# Mutating a minibinder against an antibiotic biosynthesis monooxygenase

The target is an antibiotic biosynthesis monooxygenase from Burkholderiaceae.

Target sequence: MHAVIVTFEVLPEKVDLFRDAILANAAISLETEPGCVTFDVLKSPTAPQFMLYEIYRNADAFQLHLGMSHFHDFDRISTDWVVSKKVEEFGRINNVT

Starting binder sequence: SREREERIARILRAINVPLTIALRLIKEVAKGEDGGEMRDDKIRLIEFNLRNITNMIKMILAQ

Predicted structure:
Amino acid sequence: MHAVIVTFEVLPEKVDLFRDAILANAAISLETEPGCVTFDVLKSPTAPQFMLYEIYRNADAFQLHLGMSHFHDFDRISTDWVVSKKVEEFGRINNVT
Amino acid sequence: SREREERIARILRAINVPLTIALRLIKEVAKGEDGGEMRDDKIRLIEFNLRNITNMIKMILAQ
């Protein structure tokens, strides 16, 4: 399993727009990409910050995700709303089933 | 097959997400209470959500 942690800080006035875009992107990623196992969207209760917890079957599945039209469309519509974005990748080491 | 039917059902349920968002945004735009930039952002976001729905329908039809 290949884990991807994405954190976004967004313009406060764009939080609702960003939420709407990422919820759609999460739904289509999870239900249409066989290699996408988990796509959790978390929001800070107090700050204009989101965290995505994504699990892919392997690193190649994540690379396929980055090439999907729904990913590119999300990136395009949201780019002016994002103050900062951080992407971290991890391999799962504790479960082998 | 049951697997194909279950996959189609999952995609159909997932369509509800962008559909619900698009319908709410249309009502918000129709109220006319947003400034120009916010109104334009909402219109682009409606189009974005409709495009996602179209893509998911294409995936169903390709099954």

Every structure and outcome described here is a computed prediction, not a measurement.

## Step 1: R10Q + D41M + N49V

The starting binder is the template. Its R10, in helix 1, forms a salt bridge with target E31. In helix 2, D41 pairs with target K14 and rests against L17 and W81, while N49 grazes target D20 and A24.

The modelled interaction gets weaker. Q10 and M41 still touch the target but cannot form salt bridges, V49 only brushes A24, and binder E37 also loses its bridge to K14. The lost charge pairing is a plausible cause.

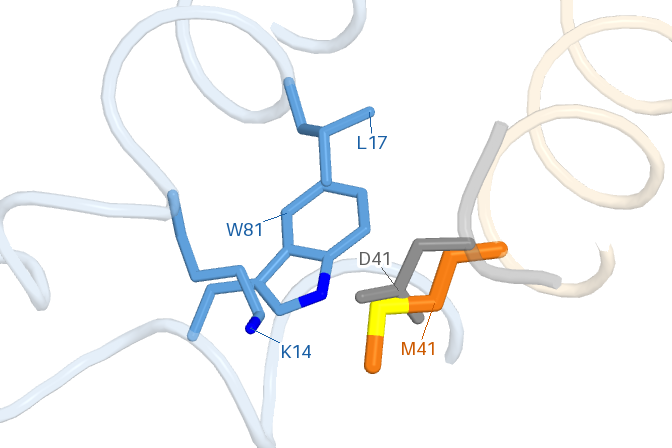
Binder mutation D41M beside target K14, L17 and W81, with the old side chain gray, the new one orange and target residues blue. These views use one predicted model apiece and draw its polar contacts as dashes; the text follows the consensus of the predictions, so the two can differ.

## Step 2: E37D + M59T

In helix 2, binder E37 pairs with target K14, and M59 lies against target T32.

The pair is predicted to be tolerated, and the template stays. T59 still reaches T32, the shorter D37 makes no lasting contact, and binder I11 now meets target E31. The bridge from position 37 appears dispensable here.

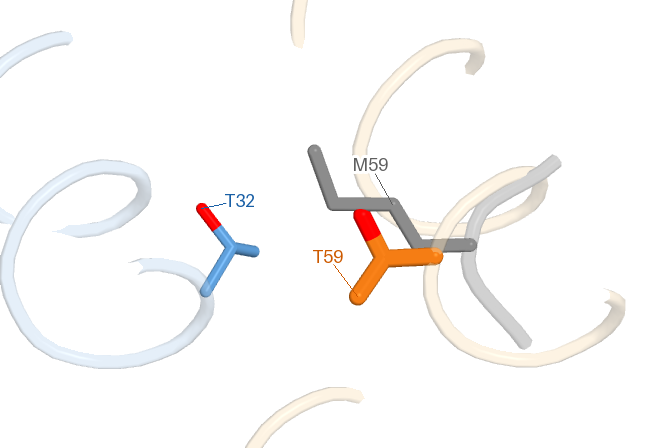
Binder M59T beside target T32.

## Step 3: D41L + R51F + N52R

Binder D41 pairs with target K14. R51 pairs with target D73, close to the like charge of R76, and N52 lightly touches target A24, I28 and H70.

The calculation strongly disfavors this variant and finds no reliable binding mode. Replacing both charged residues with hydrophobic ones may be responsible, as may fitting a long arginine at position 52.

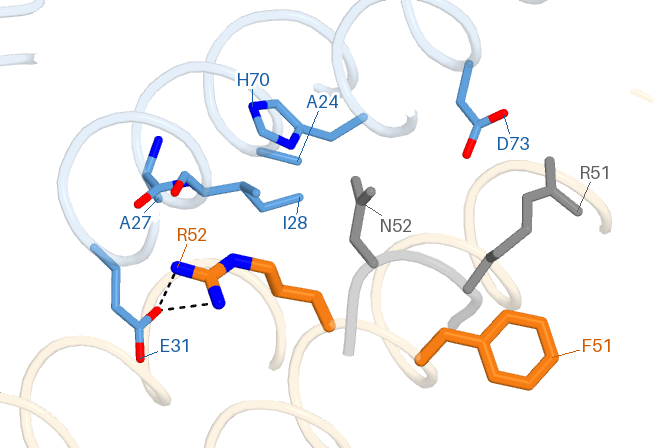
Binder N52R and R51F with target A24, A27, I28, E31, H70 and D73.

## Step 4: L25M + R44L

Both binder residues are peripheral: L25 in helix 1 skims target D20, and R44 in helix 2 skims target I77.

Computed binding goes down. M25 brushes target L17 and D20, L44 remains marginal, and binder D41 gains a hydrogen bond to target W81. These contacts do not explain the decline.

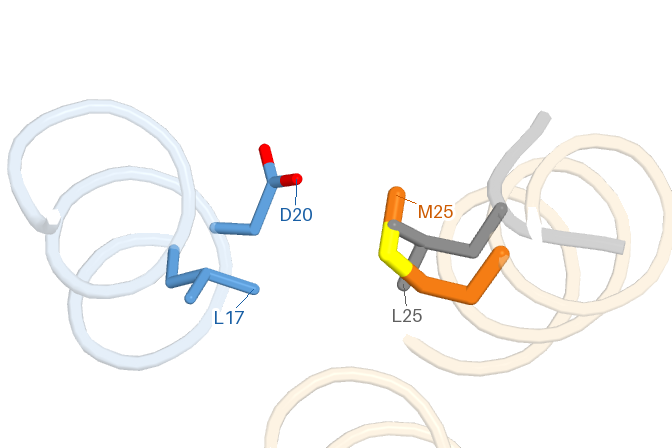
Binder L25M near target L17 and D20.

## Step 5: R24N + F48K + N52L

Binder R24, in helix 1, forms a salt bridge with target D20, close to R19. F48 sits against target A21, D73, F74 and I77, and N52 makes only glancing contact.

By the model, the variant is much less likely to bind, and its placement is uncertain. Lysine at 48 would bring a charge into a largely nonpolar patch near target R76, which could be costly, but its effect cannot be separated from the other two.

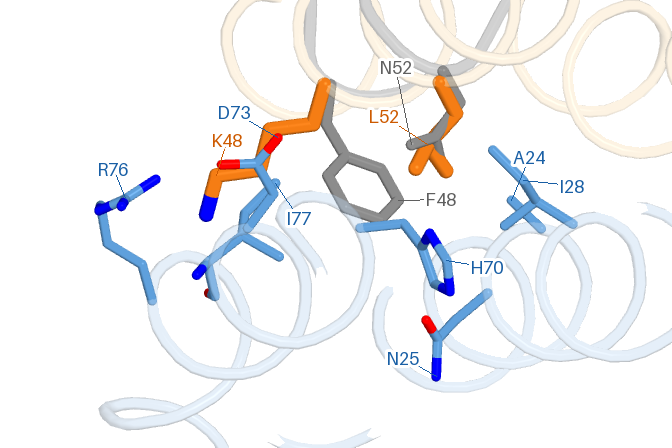
Binder F48K and N52L, laid onto the template's pose, with target A24, I28, H70, D73, R76 and I77.

## Step 6: R10Y + R24K + M56W

Binder R10 and R24 pair with target E31 and D20, respectively. M56, toward the end of helix 2, nestles against target I28 and T32.

The set is predicted to be severely damaging, with no dependable complex. Tyrosine removes the charge facing E31, and a rigid tryptophan may not fit where flexible methionine did.

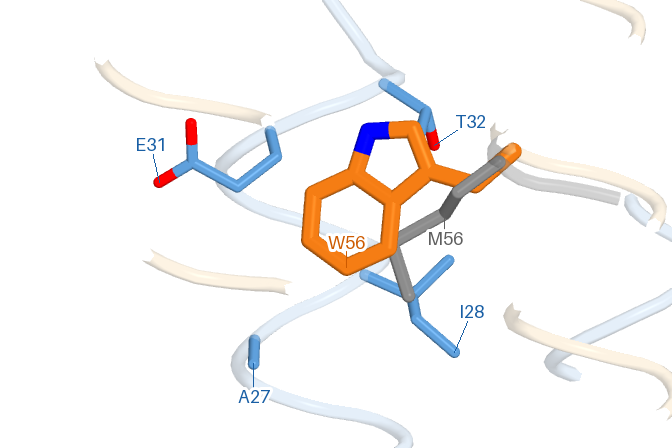
Binder M56W with target A27, I28, E31 and T32.

## Step 7: R44Y + L45Y + F48Y

Binder L45 contacts target L17, D20, A21 and I77. F48 covers the adjoining patch around target F74, and R44 just reaches I77.

The modelled interaction gets far weaker, and the model cannot place the binder with confidence. Three neighboring tyrosines may crowd this surface or bury hydroxyl groups without partners.

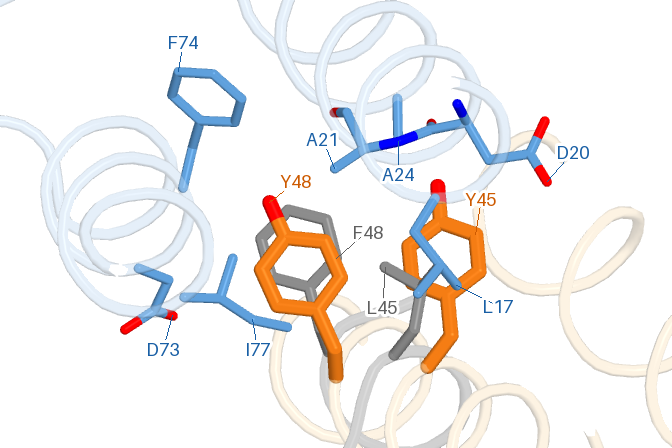
Binder L45Y and F48Y with target L17, D20, A21, D73, F74 and I77.

## Step 8: A14G + R24G + D41S

Binder A14, in helix 1, rests on target E31. R24 and D41 form salt bridges with target D20 and K14.

Computed binding drops sharply. G14 and S41 make only faint contact, G24 makes none that persists, and binder R10 loses its bridge to E31. Besides the lost charge pairs, two glycines probably make helix 1 less stable.

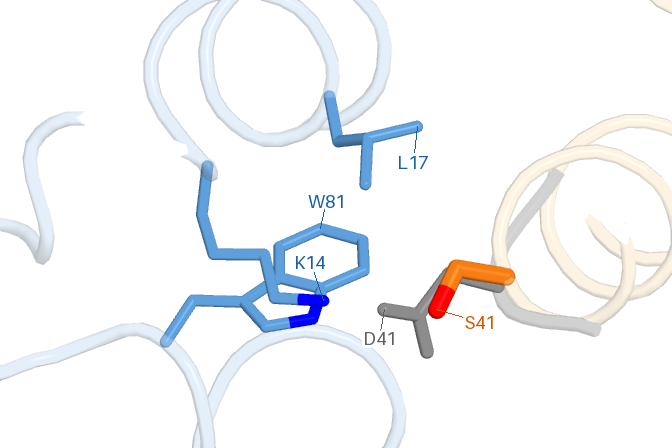
Binder D41S beside target K14, L17 and W81.

## Step 9: V17F + R24K + D41V

Binder V17, in helix 1, lies against target A27, while R24 and D41 again start from their bridges to target D20 and K14.

This combination is heavily disfavored by the calculation, which yields no trustworthy arrangement. Phenylalanine may be too large for the close approach to A27, and valine cannot pair with K14.

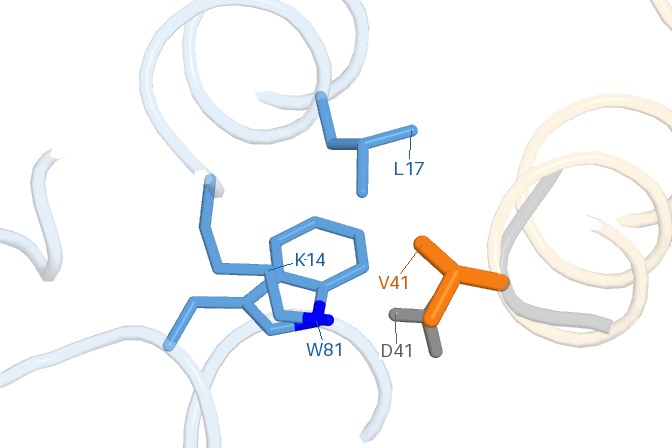
Binder D41V, laid onto the template's pose, beside target K14, L17 and W81.

## Step 10: R51K + N52Q

Binder R51 pairs with target D73 near R76. Its neighbor N52 is only loosely in touch with target A24, I28 and H70.

The pair is predicted to be advantageous and is carried forward as the new template. K51 keeps the salt bridge and now packs against D73, though R76 remains close. Q52 reaches target I28 and hydrogen-bonds to D73. Glutamine's extra methylene probably lets it serve both a nonpolar and a polar partner, but either mutation could contribute.

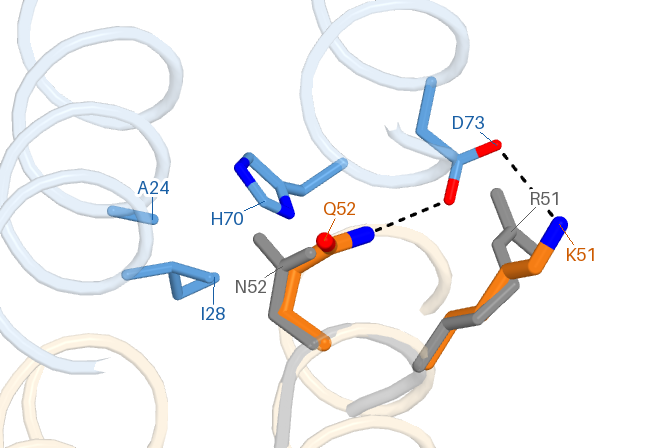
Binder N52Q and R51K with target A24, I28, H70 and D73.

## Step 11: R10K + L19A

In this template, binder R10 only grazes target E31, and L19, also in helix 1, has no persistent target contact.

Computed binding is essentially unchanged, so the template is kept. K10 settles against E31 and A19 stays clear of the target. A swap that preserves charge and another away from the interface apparently matter little.

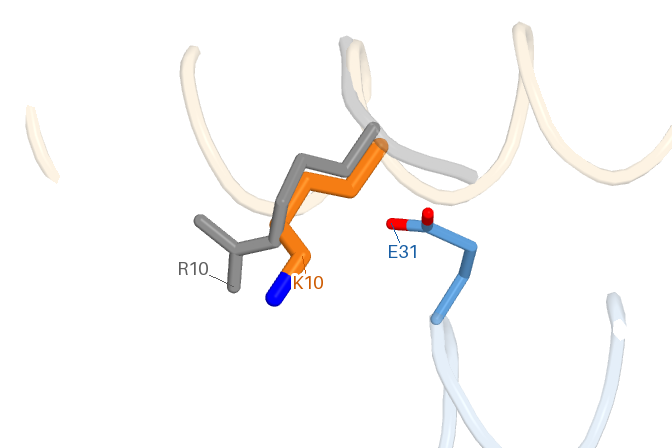
Binder R10K beside target E31.

## Step 12: R10K + E37G

Binder R10 is again in slight contact with target E31, and E37 pairs with target K14.

The variant is less likely to bind, by the model. K10 meets E31 and G37 loses the bridge, although binder M38 gains contact with target E13 and K14, and Q52 with target H70. Since R10K was tolerated in step 11, suspicion falls on E37G. The bridge was also lost in step 2 without evident cost, so glycine's flexibility or the missing negative charge is a likelier explanation.

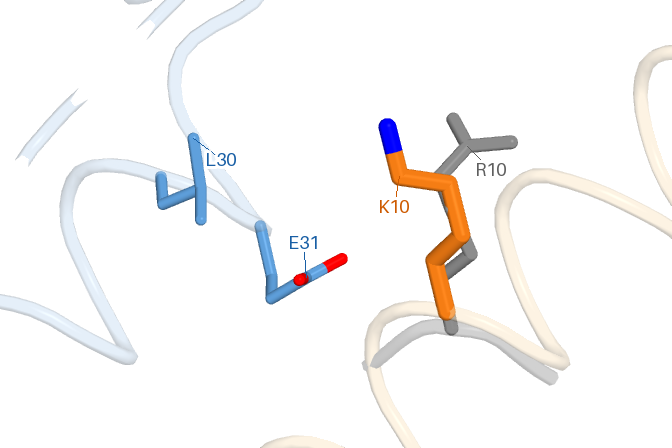
Binder R10K beside target L30 and E31.

## Step 13: P18A + G36E + N49L

Binder P18, within helix 1, brushes target A24. In helix 2, G36 has no stable target contact, and N49 skims target D20 and A24.

The modelled interaction gets much stronger, and this variant becomes the template. The new side chains do little directly: A18 and E36 make no lasting contact, and L49 only brushes A24. Elsewhere, binder R13 gains a salt bridge with target E31, A14 meets target I28 and Q52 meets target H70, while L45 leaves target D20. Proline and glycine both tend to disrupt helices, so replacing them may yield a better-formed binding surface. No mutation here is tested alone.

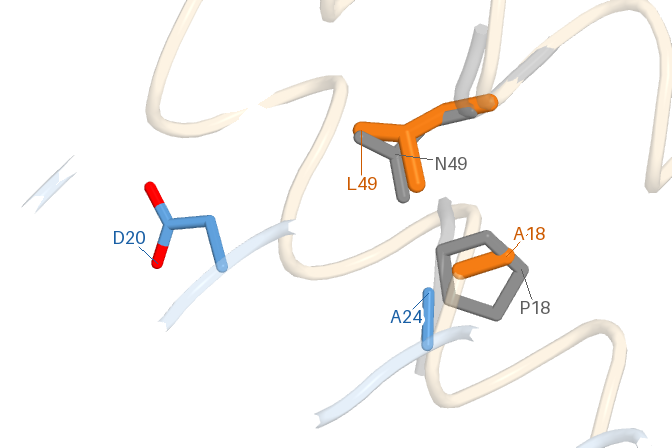
Binder N49L and P18A near target D20 and A24.

## Step 14: L25E + F48S

Binder L25 lies just within reach of target D20, and F48 now rests on target D73, F74 and I77.

The calculation rates the variant about equal to the template, which stays. S48 gives up F74 and I77 but hydrogen-bonds to D73, while E25 sits near the like charge of D20. Binder I21 gains contact with target L23 and A24, and D41 hydrogen-bonds to target W81, although L45 and K51 lose some packing. Gains may offset losses, and the aromatic ring appears optional in this template.

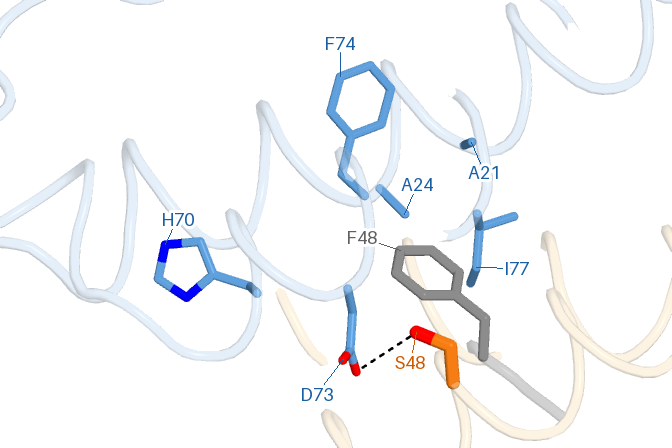
Binder F48S with target A21, A24, H70, D73, F74 and I77.

## Step 15: R13M + R24L + F48I

Binder R13 and R24 form salt bridges with target E31 and D20, and F48 covers target D73, F74 and I77.

These mutations are predicted to be tolerated, without displacing the template. Both bridges disappear, and binder Q52 loses its hydrogen bond to D73. I48 retains D73 and I77, and binder I21 gains target A24. The contacts do not fully explain the steady result, but neither arginine seems essential here.

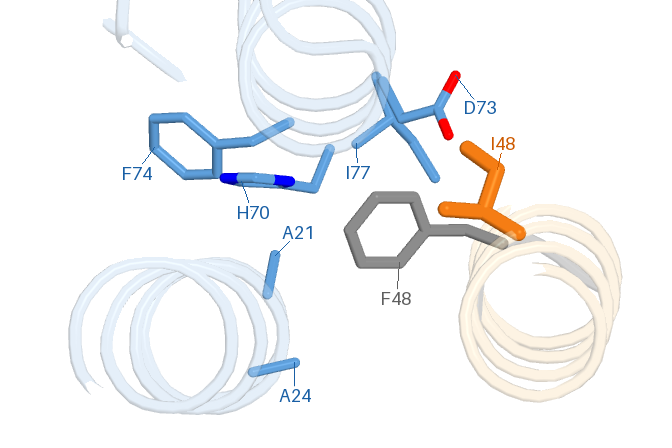
Binder F48I with target A21, A24, H70, D73, F74 and I77.

## Step 16: K42T + L45I + M56A

In helix 2, binder K42 grazes target L17, L45 lies against target L17, A21 and I77, and M56 against target I28 and T32.

Computed binding goes down, and the template is retained. T42 packs against L17 as binder D41 loses that contact, and I45 trades A21 for W81. A56 is too short to maintain any contact. Uncovering I28 and T32 is a likely cost, though threonine and isoleucine, both branched near the backbone, may also suit the helix less.

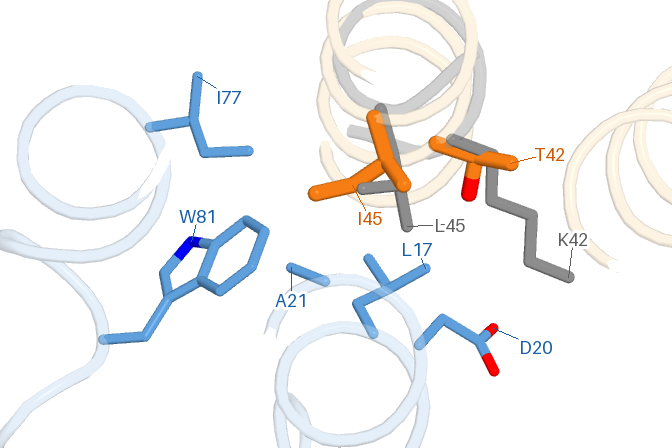
Binder L45I and K42T with target L17, D20, A21, I77 and W81.

## The resulting design

The best design comes from step 13 and carries P18A + G36E + N49L + R51K + N52Q. The calculation strongly favors it over the starting binder and predicts its interface with confidence.

Final binder sequence: SREREERIARILRAINVALTIALRLIKEVAKGEDGEEMRDDKIRLIEFLLKQITNMIKMILAQ

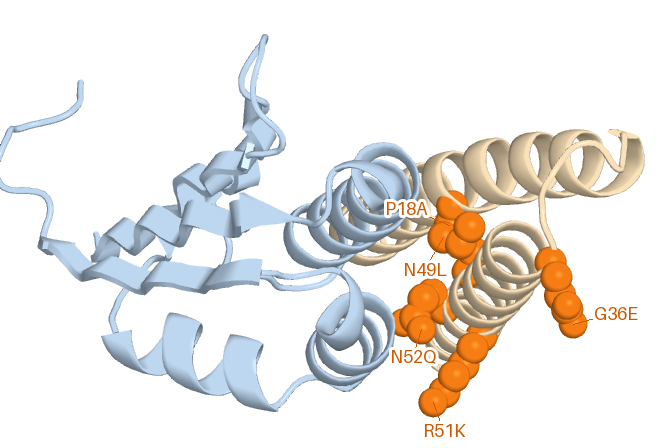
The whole final complex, with the target pale blue, the binder pale orange and side chains that differ from the start as orange spheres.

## What this target wants from a binder

The predictions favor two regular helices laid across the target's helical surface. The largest gain accompanies the replacement of binder P18 and G36, together with N49L, while both variants that introduce glycine fare worse.

Nonpolar contact comes from binder V17 on target A27, M38 on target L17, L45 on target L17, A21 and I77, and M56 on target I28 and T32. Aliphatic side chains or methionine appear to suit these positions. Position 48 is more permissive, accepting serine or isoleucine in place of phenylalanine in the final template.

Among polar contacts, the predictions favor aspartate at binder 41, facing target K14, and lysine at 51 with glutamine at 52, facing target D73. Every variant that replaces D41 fares worse, though always with other mutations present. Binder R10 and R13 complement target E31, R24 complements D20, and E37 complements K14, but the bridges from 13, 24 and 37 can be lost in some combinations without predicted harm.

The changes to avoid, as inferred from combined mutations, are glycine or proline within the helices, large aromatics at 17, 45 or 56, trimming 56 to alanine, and removing the charge at 41.